Side-chain replacements in an antibody Fv against a pyridoxamine 5'-phosphate oxidase N-terminal domain-containing protein

Target sequence: MDAWTALGEGKYLLVTTFKRDGTPVATPVWVAVDGTDLVFWTVRDSWKVKRLRRDPRVEVGPSDLRGNPLGPSTAARARLLDDPTSERVRRLIQRKYGILGRLTIGGSRLRRGTKGTIGVAISQDPPPA

Starting Fv sequence: VH: QVQLVQSGAEVKKPGASVKVSCKASGYTSTFLANHWVRQAPGQGLEWMGWIIPAYGLTNYAQKVQGRVTMTADTSTSTAYMDLRSLRSDDTAVYYCAREIVNSAMSVWGQGTTVTVSS VL: DIVMTQTPLSLSVTPGQPASISCKSSQSLLDINGDTYLYWYLQKPGQPPQLLIYEVSNRASGVPDRFSGSGSGTDFTLKISRVEAEDVGIYYCMQNLNLVLTFGQGTKVEIK

Here is the predicted structure of the unmutated complex.
């Protein structure tokens, strides 16, 4: 298993997004592997999503639940997913995180509706030409 | 590989309590549920409840609601099931089981025999 | 609670012959996401239960391909294409739709 896929098999991914002034903001998220992408699910109306709409650059690395890094970060690019793909990501996350995943996603649907959250895909940067 | 080792057999009088332990070795996540399932002699499987150790979040079967408490000690990777006000029909083998992925009870302990007799 | 009903409750099979077990639930096990929370377990004599099939049709790790699950909604089937001596035991279906888990009564499979 390569280093990129190992990031998606871990418990938490530390996702760093950037403010307009370049300030990094790291947050731990639940993560799953979706083909060659890492995917996570988050609140649609959040600062993380607002930053990604402006600037798709991210850094990703392994994390504990408190956001402490457990290894080195890697540069990558994120994209916000459409509704059908976001639903597939919610199911991937739900399956990976068991009963807690089902409670968390179900609770979010009750509180926010299905469109209150959004999936995010993270693609590895291509190697230099 | 996750392995679950349960505490030894117990003999109890009606009205007493029993506390069964389940220690996990190997990799396990405090965010995945630990289940308790019992099996009376010659009978089928009966789910008793689950606990998510990270939050102490529980859900119990209606039949045992009010008499059972499930706890977990994440520092020792040990789950506990405490069943109070025992009756003769609580005589059973008590299993712990862990979900690993897919919301399934994927790994099971060896079972703990609890006998309730006067 | 969701009632799970298995048929038959006992099955005697000649080695190498197929076996089929039915499981019916009192309500649909399909959730809003399109997942169906139906599971099959085998309890061999003197052993704790073991997972065979998760989410209707997916074999757990190490489970031979002679085991297959199918079904939808409220009707589910476990098939063993060729029963072997090691397949003896009690088979249970189980549901986990509403996070209150229930098992079927069990189906005892014996070698004739």

The site on the target, a pyridoxamine 5'-phosphate oxidase N-terminal domain-containing protein, spans a mostly helical stretch from E87 to R109 and nearby loop residues, including K11 and Y12. It combines the hydrophobic side chains of Y97, I99, L100 and L103 with the basic R90, R91, R95, R102 and R109. Binder residues carry the prefix HC (heavy chain) or LC (light chain), unprefixed residues belong to the target, and numbering is sequential along each chain.

Nothing here has been assayed: all structures and effects on binding are a model's predictions. Each variant is compared with the parent sequence, meaning the best design up to that point.

Given HC L32T, the model would expect diminished binding. In the parent sequence, this CDR-H1 leucine rests against Y97. Threonine is shorter and more polar and may cover the aromatic ring less well, but the variant cannot be placed reliably on the target, so its contacts are unknown. Leucine stays.

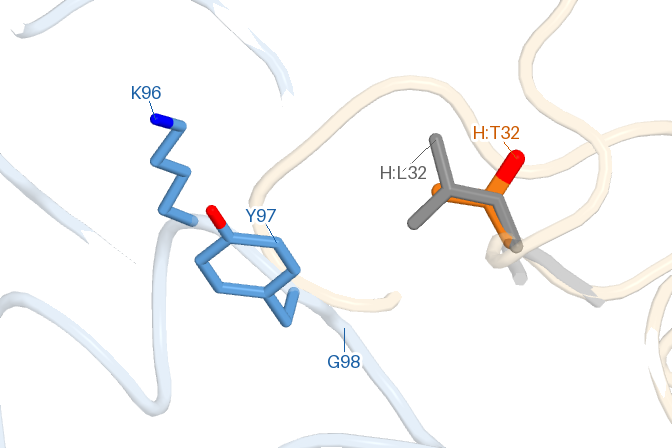
HC L32T near target K96, Y97 and G98, with the old side chain in gray, the new one in orange and target residues in blue. Dashes in these pictures mark polar contacts in a single prediction; only those that persist from model to model count as bonds in the text.

With LC N33D, the binder is predicted to grip the target about as well as before. The CDR-L1 asparagine hydrogen-bonds to Q94 and R109 and, through its backbone, to R91. Aspartate keeps the backbone bond and forms salt bridges with R90 and R109, but it gives up Q94 and sits near the negative charge of E87. These gains and costs may cancel, and the replacement is not kept.

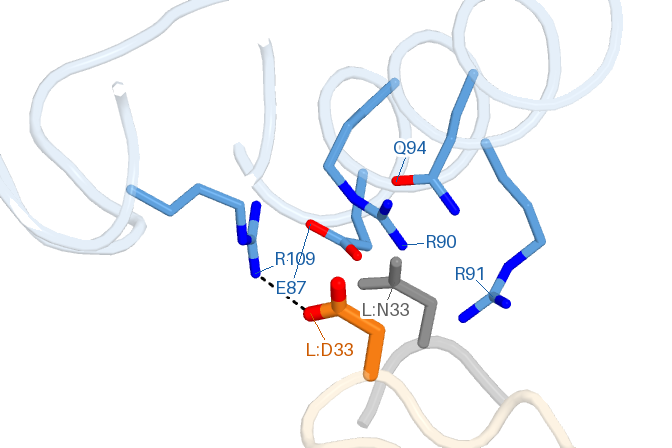
LC N33D with target E87, R90, R91, Q94 and R109.

The HC N102S variant is likely, by the model's estimate, to bind more tightly than the parent sequence. Asparagine at this CDR-H3 position only grazes R95, whereas serine lies against it and makes a backbone-to-backbone hydrogen bond. The smaller side chain plausibly lets the loop approach the helix. Elsewhere, LC D35 gains a salt bridge with R90 and a hydrogen bond to Q94, and LC N33 shifts its packing from R91 to R90, while HC W50 loses L103 and HC I52 loses I99. HC N102S is carried forward.

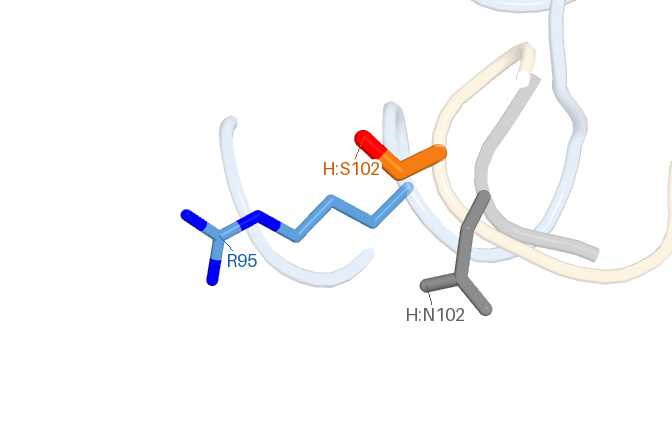
HC N102S beside target R95.

Given HC L32R, binding is expected to weaken. Arginine still touches Y97 and adds a hydrogen bond to the backbone of K96. Hydrogen bonds also appear at HC S103 and LC N33, but the salt bridge between LC D35 and R90 is lost. A long, charged side chain may suit this aromatic contact, with its basic neighbors, less well than leucine does. The parent sequence is unchanged.

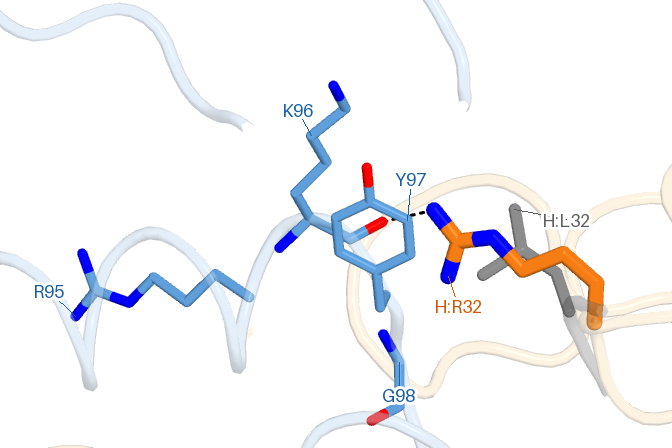
HC L32R with target R95, K96, Y97 and G98.

With HC F31L, the binder takes a better predicted hold on the target. The CDR-H1 phenylalanine contacts Y12 and L100, and leucine keeps both while also reaching K11 and Y97. A branched aliphatic group may settle between the target's loop and helix more readily than a rigid ring. LC N33 also gains packing against R109. HC F31L joins the parent sequence.

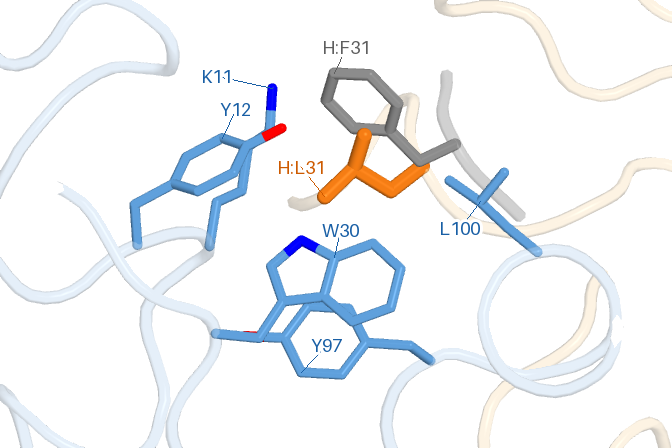
HC F31L among target K11, Y12, W30, Y97 and L100.

The HC S102T variant is modelled as a looser binder than the parent sequence. Threonine preserves the backbone hydrogen bond with R95 but not serine's packing against that residue. In addition, LC N33 loses its packing on R109 and LC D35 its bond to Q94. Taken with the asparagine result, this suggests that the position favors a very small side chain. Serine is retained.

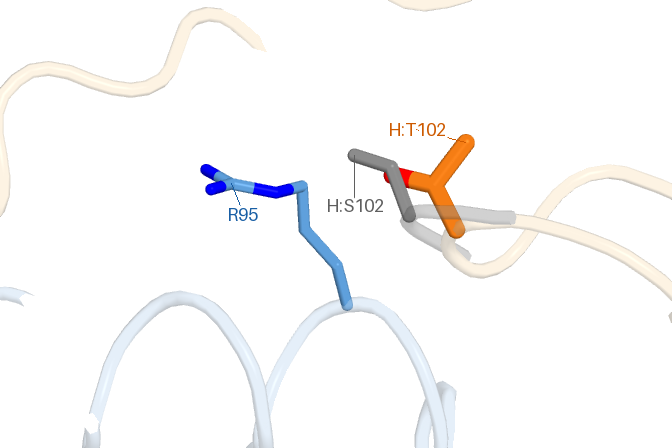
HC S102T beside target R95.

Given HC T28R, the model expects essentially unaltered binding. Neither threonine nor arginine at this CDR-H1 position makes a lasting contact with the target, which probably explains why a marked change in size and charge matters so little. The replacement is not adopted.

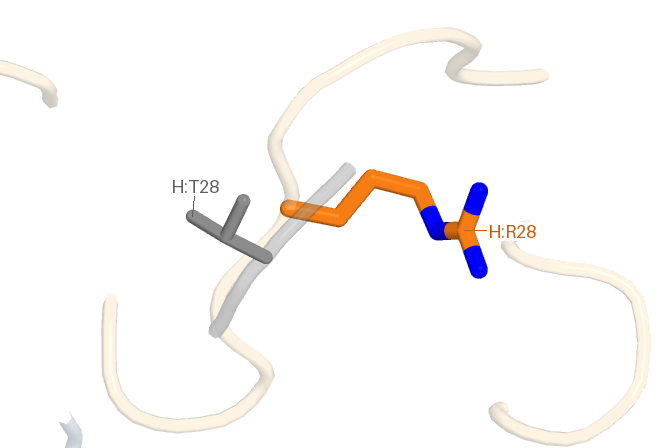
HC T28R, with no target residue near enough to be drawn.

With HC E99I, the predicted grip on the target is far worse. The CDR-H3 glutamate lies against target G98 and I99 and hydrogen-bonds to the backbone of the latter. A carboxylate is a good acceptor for an exposed backbone NH group. The isoleucine side chain cannot make such a bond and finds no stable contact in its place. Glutamate stays.

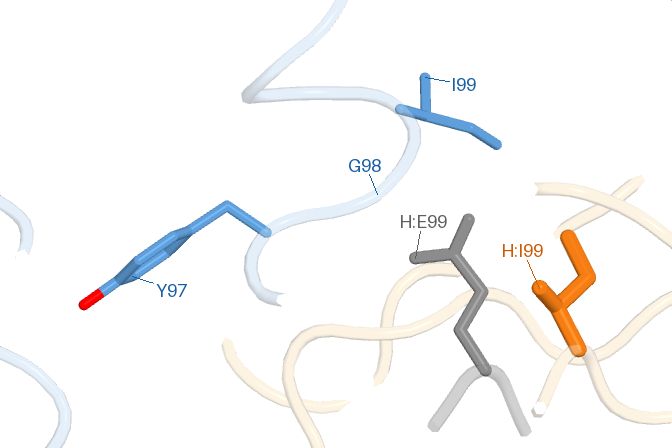
HC E99I with target Y97, G98 and I99.

The HC L32F variant is predicted to bind far more loosely than the parent sequence. Phenylalanine contacts Y97 as leucine does, but neighboring HC T30 and HC L31 both lose their contact with K11, and LC N33 no longer lies against R109. HC Y27 now touches K11, and LC D35 pairs with R95. The bulkier ring may displace CDR-H1, although the contacts alone do not explain so large a drop. The variant is set aside.

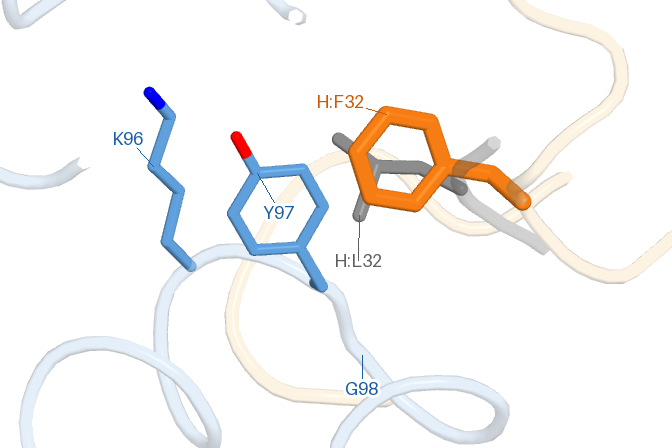
HC L32F with target K96, Y97 and G98.

Given HC I100R + LC L99F, the model would expect improved binding. HC I100, in CDR-H3, only brushes R95 and K96, and the arginine replacing it has no persistent partner on the target. In CDR-L3, phenylalanine meets the same target residues as leucine: I99, R102 and L103. The larger ring may cover that patch more fully, but neither replacement is tried alone, so the gain cannot be assigned to either. Both are carried forward.

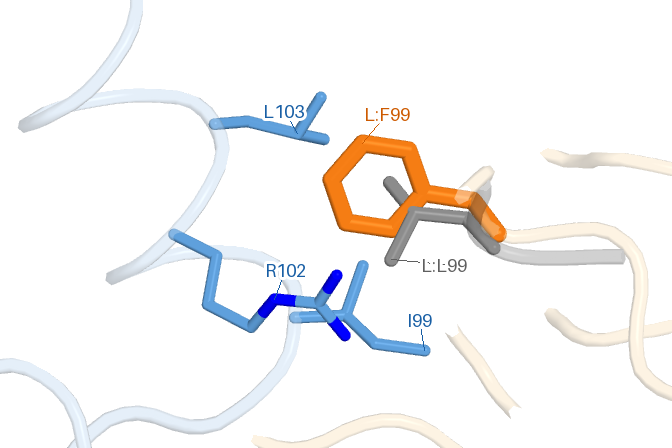
LC L99F against target I99, R102 and L103.

With HC S29Y + LC F99V, the binder is expected to hold the target less well. In CDR-H1, tyrosine turns serine's marginal contact with K11 into packing and hydrogen-bonds to the backbone of E9, although HC L31 loses K11. The LC valine keeps target I99 but no longer reaches R102 or L103, while LC N96 gains a hydrogen bond to R102. Reduced coverage of the helix is a plausible cause, but the tyrosine could also contribute. Neither replacement is kept.

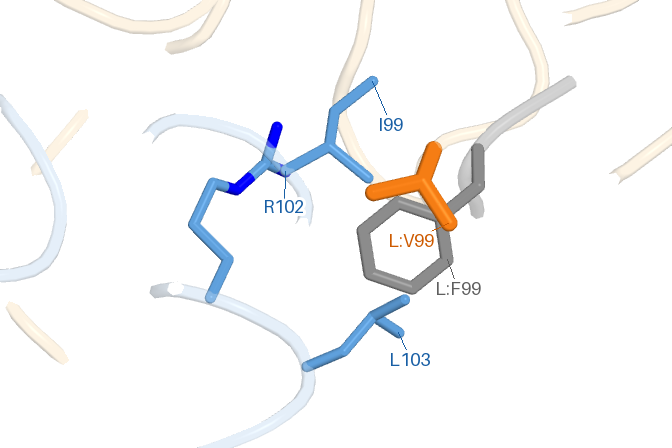
LC F99V with target I99, R102 and L103.

The HC E99S variant is computed to be a much looser binder than the parent sequence. Serine makes no steady contact, so the packing on target G98 and I99 and the backbone hydrogen bond disappear. Since both a small polar residue and a hydrophobic one fare poorly, the position appears to need glutamate's reach together with its acceptor group. Glutamate again stays.

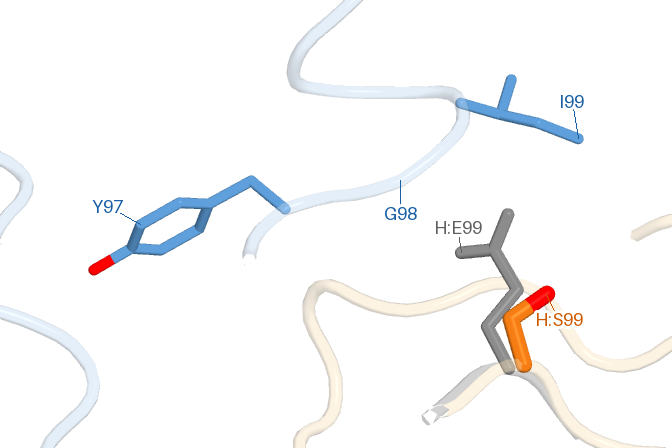
HC E99S with target Y97, G98 and I99.

Given HC L32A, predicted binding is diminished. Alanine loses leucine's contact with Y97, and the hydrogen bond from LC Y37 to Q94 also goes. Alongside threonine, arginine and phenylalanine, this points to a position that selects for both nonpolar character and a medium size. The parent sequence keeps leucine.

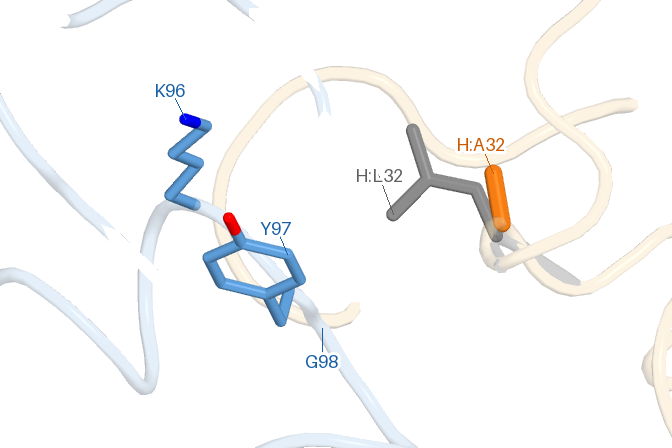
HC L32A with target K96, Y97 and G98.

With HC S103I, the modelled grip is worse. The CDR-H3 serine hydrogen-bonds to R102, whereas isoleucine has no hydroxyl and makes no lasting contact. HC S102 gains packing against R95, but LC D35 and LC Y37 both lose their bonds to Q94, suggesting that the added bulk also disturbs the nearby polar network. Serine is retained.

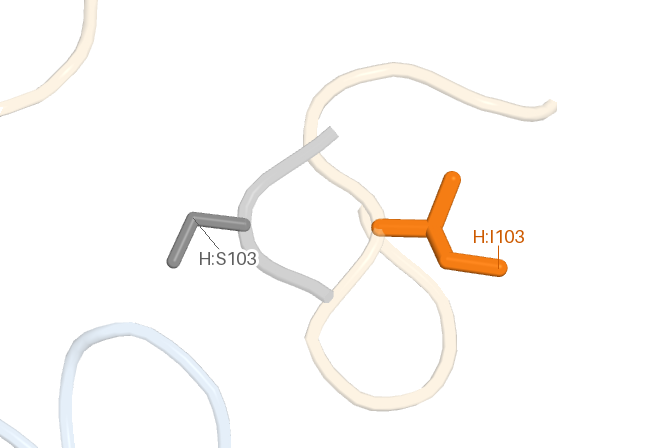
HC S103I, with the old binder laid onto the new pose and no target residue near enough to be drawn.

The HC Y55E + LC F99D variant is predicted to be far looser than the parent sequence. Glutamate in CDR-H2 still touches L100, as tyrosine does, but the LC aspartate loses the ring's contacts with I99, R102 and L103, and the binder shifts on the target. Both replacements put a charge beside hydrophobic side chains, where shedding water is probably costly, and their effects cannot be separated. Neither is adopted.

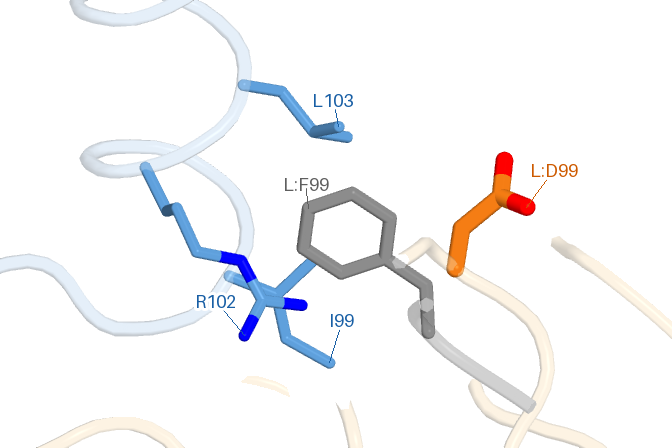
LC F99D with target I99, R102 and L103.

The best design overall is HC F31L + HC I100R + HC N102S + LC L99F. It is predicted to bind far better than the starting Fv, and its interface is modelled with confidence.

Final Fv sequence: VH: QVQLVQSGAEVKKPGASVKVSCKASGYTSTLLANHWVRQAPGQGLEWMGWIIPAYGLTNYAQKVQGRVTMTADTSTSTAYMDLRSLRSDDTAVYYCARERVSSAMSVWGQGTTVTVSS VL: DIVMTQTPLSLSVTPGQPASISCKSSQSLLDINGDTYLYWYLQKPGQPPQLLIYEVSNRASGVPDRFSGSGSGTDFTLKISRVEAEDVGIYYCMQNLNFVLTFGQGTKVEIK

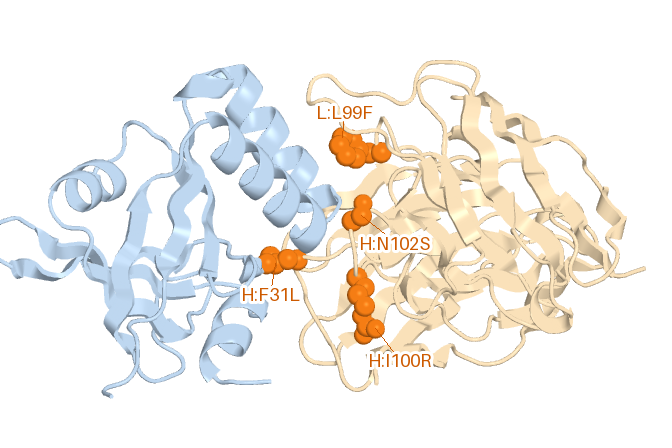
The whole final complex, with the target in pale blue, the binder in pale orange and the side chains that differ from the start as orange spheres.

The predictions favor a binder that covers the target's hydrophobic patch with well-fitted nonpolar side chains. Leucine is preferred at HC 31 and HC 32, against Y97. HC W50, HC I52 and HC Y55 cover target I99 and L100, and a large hydrophobic residue at LC 99 spans I99, R102 and L103, although the evidence for that position comes only from paired replacements. In CDR-H3, the model favors glutamate at HC 99 to bond with the target backbone, and serines at HC 102 and HC 103 to meet R95 and R102. Around these, LC N33, LC D35, LC Y37 and LC E55 supply polar and acidic partners for Q94 and the arginines, while the backbone of LC N96 and LC L97 holds R102.

The predictions disfavor losing the HC 99 glutamate, making HC 32 smaller, bulkier or charged, and enlarging either of those serines. Despite the site's basic character, added acidic residues bring no predicted benefit at LC 33, near E87, and a large penalty when placed together against the hydrophobic patch.